Side-chain recognition between a nanobody and thiamine-phosphate synthase

The target was thiamine-phosphate synthase from Verrucomicrobiota.

Target sequence: MKKFNLHLYLVTDEASKCRLSLLETVRKAADGGVTIVQYRSTNPDAGTCYREALPIRDFLASRGIPFIVNNRIDLALALEADGVHIGQRDLPVPSVRAMIGPDKILGLSVSNKEQLRAVDASLVDYLGMGPVFPTISKLNAPPVLGVEGFAALASQSPLPVVAIGGLDAERARQVRATGTASGIAVVSAICGAENPETAARALA

Starting nanobody, numbered sequentially along the chain: QLQLVESGGGLVQAGGSMRLSCAASRNLGNYHAGWHRQAPGKQRELVAKIHGGVIYYADSVKGRFTISRDNTKNTVYLQMNSLKVEDTAVYYCAANEVNWAEIYWGQGTQVTVSS

The predicted pose of the binder on its target:
Amino acid sequence: MKKFNLHLYLVTDEASKCRLSLLETVRKAADGGVTIVQYRSTNPDAGTCYREALPIRDFLASRGIPFIVNNRIDLALALEADGVHIGQRDLPVPSVRAMIGPDKILGLSVSNKEQLRAVDASLVDYLGMGPVFPTISKLNAPPVLGVEGFAALASQSPLPVVAIGGLDAERARQVRATGTASGIAVVSAICGAENPETAARALA
Amino acid sequence: QLQLVESGGGLVQAGGSMRLSCAASRNLGNYHAGWHRQAPGKQRELVAKIHGGVIYYADSVKGRFTISRDNTKNTVYLQMNSLKVEDTAVYYCAANEVNWAEIYWGQGTQVTVSS
Repeated sequence: MKKFNLHLYLVTDEASKCRLSLLETVRKAADGGVTIVQYRSTNPDAGTCYREALPIRDFLASRGIPFIVNNRIDLALALEADGVHIGQRDLPVPSVRAMIGPDKILGLSVSNKEQLRAVDASLVDYLGMGPVFPTISKLNAPPVLGVEGFAALASQSPLPVVAIGGLDAERARQVRATGTASGIAVVSAICGAENPETAARALA
Repeated sequence: QLQLVESGGGLVQAGGSMRLSCAASRNLGNYHAGWHRQAPGKQRELVAKIHGGVIYYADSVKGRFTISRDNTKNTVYLQMNSLKVEDTAVYYCAANEVNWAEIYWGQGTQVTVSS
């Protein structure tokens, strides 16, 4: 599946940081207009991650919403995910593309011009760019781009771009107004919200 | 779906000019649109992009190339001036609908700059 909508991209937080169960958070976020979901966990126990993510994968499939797994290719394959998202410290892009095949979605995080120049656009489907604003949702984050820095970097992209990092409804509007992003991605703005559906609608 | 057809390529002397056209099968108002090129043995690279009034040029072509769009004709243009041998490549028109990740590509048009 290669046709997918990046408009509002939910990246899951740890279940302990959600006000509802992770599955219920995803269900309500989907009702609020999330178009694509990435499962992201720091839990090294793959069996636990698999059991947590499987009902999310099944729900998203029932709604036609792409299910993406962060970092871990083996977990993505086991869950029969629609794709993977990788960062600069993960396996090389050509290796990941070979492992997931030509038809699965591959996203890549980039945060500066040097990383962008290294992208092989024939192997990658979209870029995640950030952090746009300060954030605590991802440890060891690269330097903050700001809205102007994001727009400058995104305008150079040969691929569709999703903005990420420190976004809330107001900041998302600022990013969308640049005209350079295909979507915005959030973690805590939805996962930490009392009502994930309402939070997603405000971000859509 | 969206179809893109490039035209205008060919052989040109260094220092010369050439205009590429990309005819789209529908209006491109809700699209990011641009030109990419691929020289032999190199990766495809973005040359110029236009989206909602924002225009980008690769450093290697700034001041020499101009991208423009005519939405009434569903056409994107690339005016290439002061051409150099290193501009020799297959040039591809590309577009993606805002919010959607799928990129539509033309078949490409060869530009050859002779010294």

All structures and binding outcomes described here were computed, and none was measured.

The first mutant combined Ala33Ser in the binder's CDR1 with Asn99Gly in CDR3, and its affinity for the target was predicted to increase. Residue 33 made no steady contact in either form. Asn99 had formed a backbone-to-backbone hydrogen bond with target Leu6 while resting against and hydrogen bonding to target His7. Glycine gave up those His7 contacts, kept the Leu6 bond and added a backbone bond to target Ser182. Removing the side chain may have let the main chains fit together better, although a contribution from Ser33 could not be excluded. This mutant became the incumbent, the design on which further changes were made.

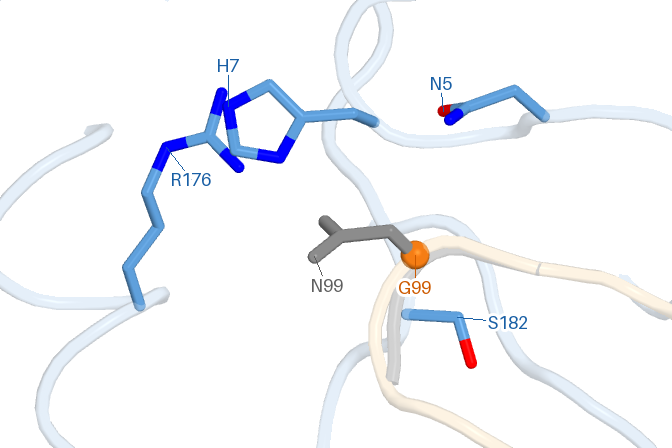
Asn99Gly is shown with the old side chain in gray, the new residue in orange, and target Asn5, His7, Arg176 and Ser182 in blue. Each close-up shows one of several predicted models, with close polar atoms joined by dashes; the text goes by what most predictions agree on, which may be fewer bonds.

The binder next received His51Leu in CDR2 and Glu102Leu in CDR3, and the computed outcome was an improvement. His51 had hydrogen bonded to the backbone of target Gly179, whereas leucine lay against target Ser155 and Thr180. Glu102 had only grazed target Lys2 and Lys3, while Leu102 settled against Met1 and Lys3. The new packing apparently outweighed a cost to binder Lys49, which lost its hold on target Ala154 and Ser155, including hydrogen bonds to their backbone. Both replacements were kept.

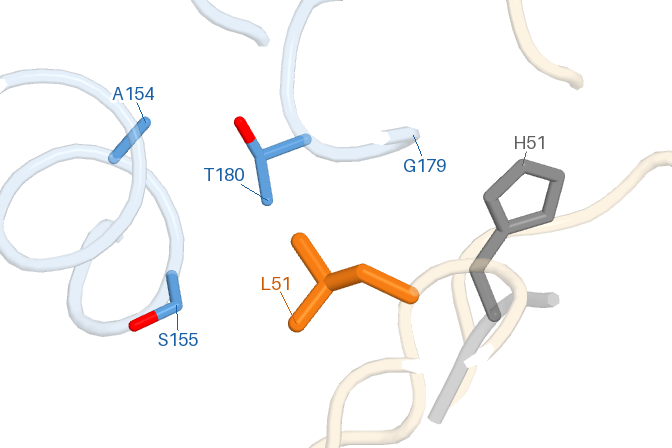
His51Leu is shown with target Ala154, Ser155, Gly179 and Thr180.

For Lys49Thr in CDR2 with Ile103Phe in CDR3, the predicted verdict on binding was strongly unfavorable. In the incumbent, Lys49 hydrogen bonded to the backbone of target Ser157, and Ile103 rested on target Leu159 and Pro160. The mutant could not be placed reliably on the target and was discarded. Threonine may have lacked the reach of lysine, or the phenyl ring may have fitted poorly.

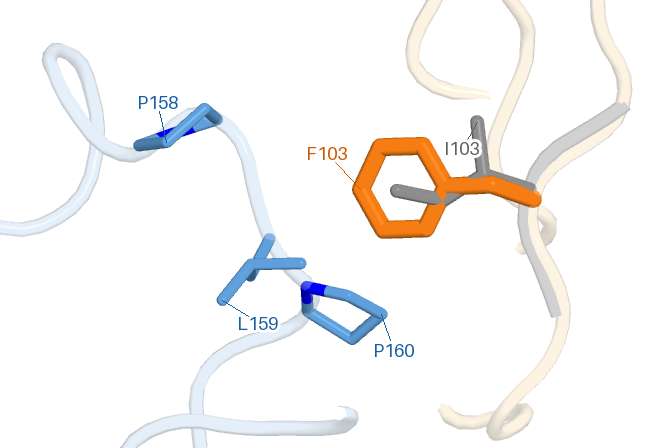
Ile103Phe is laid onto the incumbent's pose beside target Pro158, Leu159 and Pro160.

Modelled affinity following Lys49Leu and the CDR3 replacement Ala101Trp turned out far lower, and neither was kept. Leucine had no side-chain donor for the bond to target Ser157. Ala101 had paired its backbone with that of target Phe4 and tucked its methyl group against Phe4 and Leu6, where an indole ring might well have been crowded. No dependable binding mode emerged, so both explanations remained conjecture.

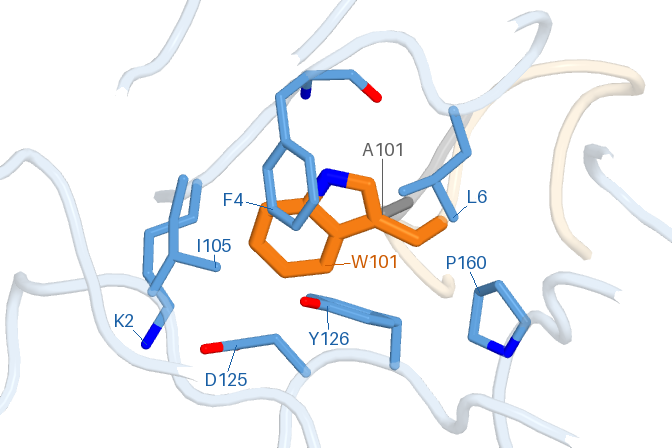
Ala101Trp is superimposed on the incumbent's pose near target Phe4, Leu6, Asp125, Tyr126 and Pro160.

Set against the incumbent, the CDR3 mutant with Val98Leu and Trp100Leu was predicted to underperform by a wide margin. Val98 had merely brushed target Ala181, but Trp100 had spread across target Lys3, Phe4 and Asn5. Loss of that broad aromatic surface seemed the likelier cause, although the replacements were not separated and the mutant's placement was uncertain. The incumbent stood.

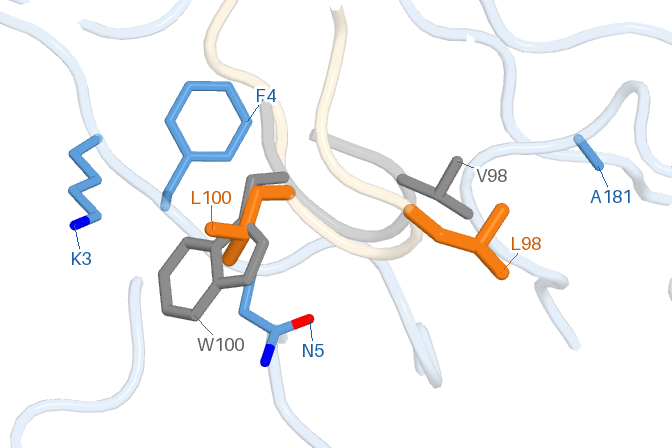
Trp100Leu and Val98Leu are shown with target Lys3, Phe4, Asn5 and Ala181.

Once Leu51His was introduced, the nanobody was expected to be a weaker binder. Histidine recovered its hydrogen bond to the backbone of target Gly179, and binder Lys49 regained its bonds to target Ala154 and Ser155, but leucine's packing against target Ser155 and Thr180 disappeared. This reversal isolated position 51 and suggested that a nonpolar fit there was worth more than the hydrogen bonds, perhaps because polar groups must shed water to form them. Leu51 stayed.

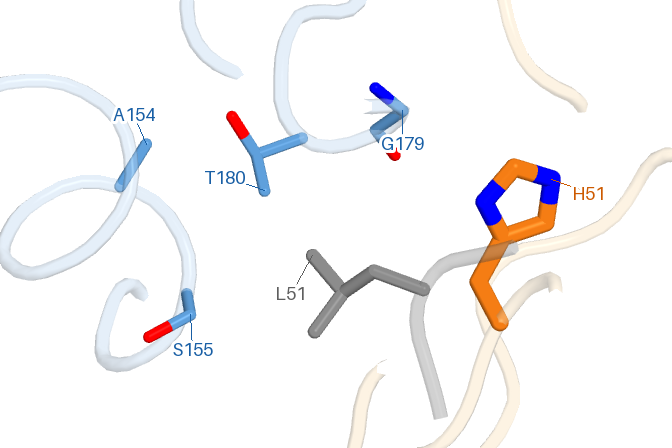
Leu51His appears beside target Ala154, Ser155, Gly179 and Thr180.

With Asn96Asp and Ile103Ala in CDR3, affinity for the target was predicted to decrease sharply. Asn96 had lightly touched target Pro160 and Ser182, and Ile103 had covered target Leu159 and Pro160. The mutant yielded no trustworthy complex and was set aside. It had both removed hydrophobic bulk and added a charge near the same proline, and either could have been responsible.

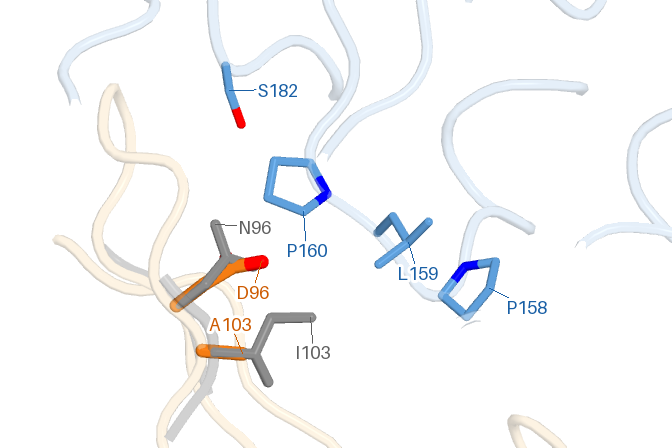
Ile103Ala and Asn96Asp are shown with target Pro158, Leu159, Pro160 and Ser182.

A single change, Gly99Thr, was then made, and the computed outcome for binding was a steep decline. Threonine kept the backbone bond to target Leu6 and added packing against His7. Binder Val98 gained a backbone hydrogen bond to target Ser182, and binder Ala101 reached target Pro160. These gains did not explain the result. Possibly the loop needed a conformation more accessible to glycine, which was retained.

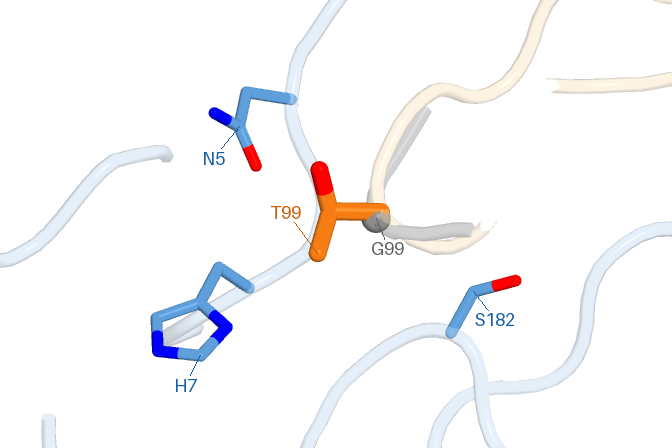
Gly99Thr is shown with target Asn5, His7 and Ser182.

For Leu102Gly, the modelled verdict on binding was favorable. Leucine had lain against target Met1 and Lys3, whereas glycine only skimmed Met1, Lys2 and Pro160. Binder Tyr104, however, now leaned on target Met1 and hydrogen bonded to Lys3. Glycine plausibly supplied the room or flexibility for this neighbor to engage the target's amino terminus. The mutant became the incumbent.

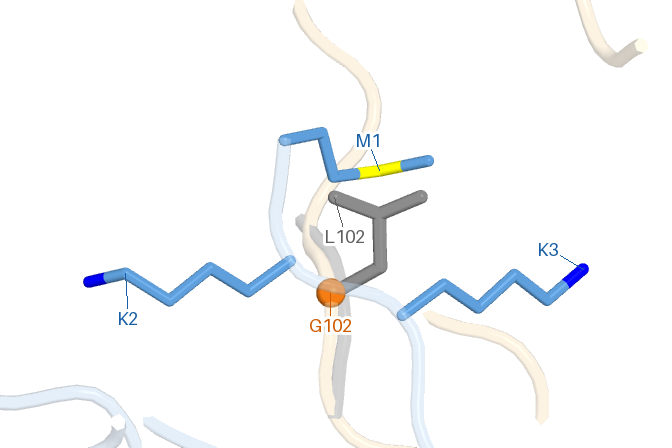
Leu102Gly appears beside target Met1, Lys2 and Lys3.

Predicted affinity following Lys49Tyr and Tyr56His, both in CDR2, turned out much lower. The pair removed the amine that bonded to the backbone of target Ser157 and put a smaller, more polar ring where Tyr56 had rested on target Ser155 and Gln156. The mutant's position was too uncertain to reveal new contacts, and it was dropped.

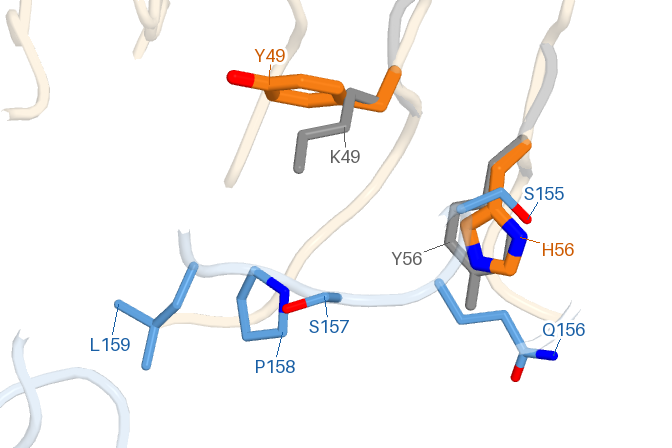
Lys49Tyr and Tyr56His are laid onto the incumbent's pose along target Ser155 through Leu159.

In predicted binding, the mutant bearing Lys49Asn and Ala101Trp fell far short of the incumbent. A shorter side chain may have failed to reach target Ser157, while tryptophan may have obstructed the close approach to target Phe4 and Leu6. No reliable complex was obtained to distinguish these possibilities, and neither replacement was adopted.

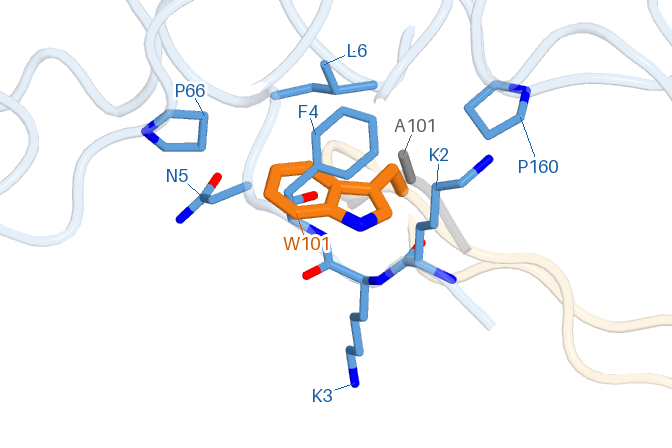
Ala101Trp is overlaid on the incumbent's pose with target Lys2 through Leu6, Pro66 and Pro160.

Once Lys49Asn was paired with Ala101Val instead, the nanobody was again expected to be a far weaker binder than the incumbent. This time the contacts could be read. Asn49 bonded to the backbone of target Ser155 in place of Ser157. Val101 preserved alanine's contacts and also touched target Asp125 and Pro160. Elsewhere, binder framework residue Leu46 left target Pro158, and binder Gly99 lost a backbone bond that it had by then acquired with target His7. Valine seemed easier to accommodate than tryptophan, but the pair apparently disturbed the wider fit and was rejected.

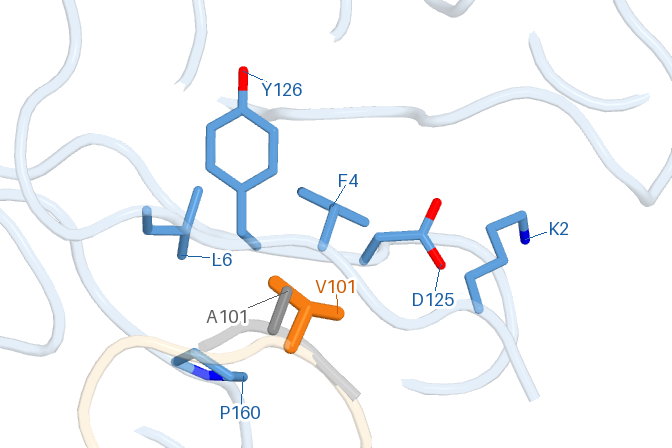
Ala101Val is shown with target Lys2, Phe4, Leu6, Asp125, Tyr126 and Pro160.

With His32Tyr in CDR1 and Gly99Asn in CDR3, affinity was predicted to decrease greatly. Tyr32 kept histidine's bond to the backbone of target Gly179, but its packing moved from Thr180 to Gly179. Asn99 remained bonded to target Leu6 and exchanged backbone pairing with target His7 for another hydrogen bond and packing there. Binder Lys49 regained bonds to target Ala154 and Ser155, yet binder Leu51 lost contact with target Ser155 and Thr180, as did binder Asn96 with target Pro160. Added hydrogen bonds again seemed poor compensation for lost packing, and the incumbent remained.

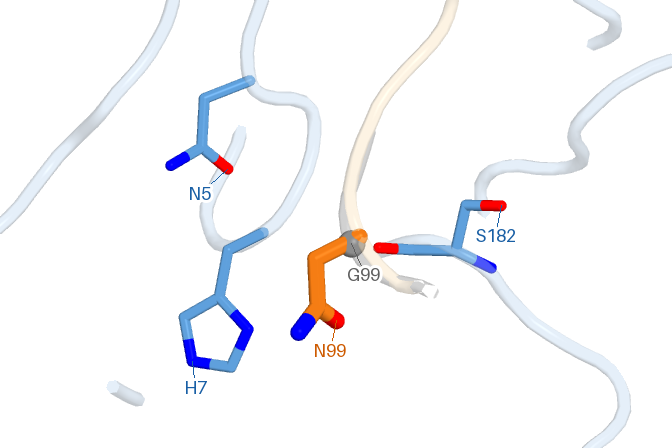
Gly99Asn appears beside target Asn5, His7 and Ser182.

The binder was altered in CDR3 by Ile103Leu and Tyr104His, and the computed outcome was a large decline. Leu103 maintained contact with target Pro160 and added Leu159, which Ile103 no longer engaged in the incumbent. His104 scarcely reached target Lys3, losing tyrosine's hydrogen bond to it and the packing against Met1. The contacts pointed toward position 104, without clearing Leu103. Neither replacement was kept.

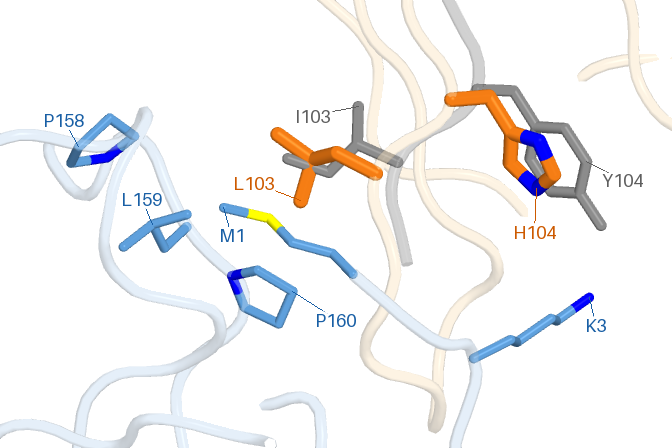
Ile103Leu and Tyr104His are shown with target Met1, Lys3, Pro158, Leu159 and Pro160.

For Asn96Tyr, the predicted verdict on binding was strongly unfavorable. Both side chains lay against target Pro160, and the differences arose elsewhere. Binder His32 lost its bond to target Gly179, and both it and binder Leu51 came away from target Thr180, although binder Lys49 gained a bond to the backbone of target Ala154. The bulky ring had probably displaced neighboring parts of the interface, and Asn96 stayed.

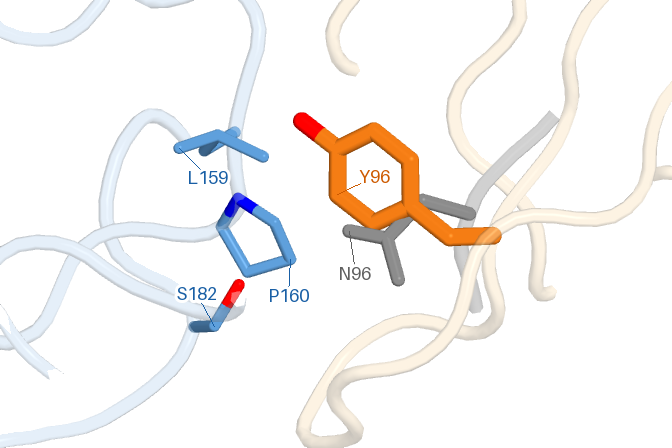
Asn96Tyr is shown with target Leu159, Pro160 and Ser182.

The best design overall carried Ala33Ser, His51Leu, Asn99Gly and Glu102Gly, the last reached by way of leucine. It was predicted to bind far better than the starting nanobody, and its interface was modelled with confidence.

Final sequence: QLQLVESGGGLVQAGGSMRLSCAASRNLGNYHSGWHRQAPGKQRELVAKILGGVIYYADSVKGRFTISRDNTKNTVYLQMNSLKVEDTAVYYCAANEVGWAGIYWGQGTQVTVSS

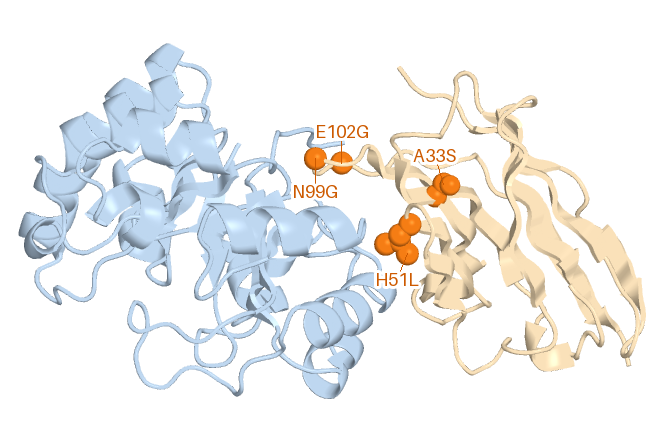
The final complex is shown with the target in pale blue, the binder in pale orange and the side chains that differ from the start as orange spheres.

The predictions favored a binder whose CDR3 backbone paired with target Phe4, Leu6 and His7, with glycine at binder position 99, a broad aromatic side chain at 100 and a small one at 101. Glycine at 102 appeared to let binder Tyr104 engage target Met1 and Lys3, while binder Glu97 formed a salt bridge with that lysine. The target's stretch from Ser155 to Pro160 was met by the binder's long donor Lys49, aromatic Tyr56, aliphatic Ile103, compact neutral Asn96, and framework His36 and Leu46. Around target Thr180, the favored partners were binder His32 and nonpolar Leu51.

Single replacements supported the binder's Leu51, Asn96, Gly99 and Gly102, while the other preferences rested on paired changes or contacts alone. The predictions argued against adding a side chain at binder position 99 or bulk at 96 and, less directly, against enlarging Ala101, shrinking Trp100 or Tyr104, or replacing Lys49 or Ile103. Above all, they favored close backbone pairing and undisturbed packing over the mere addition of contacts.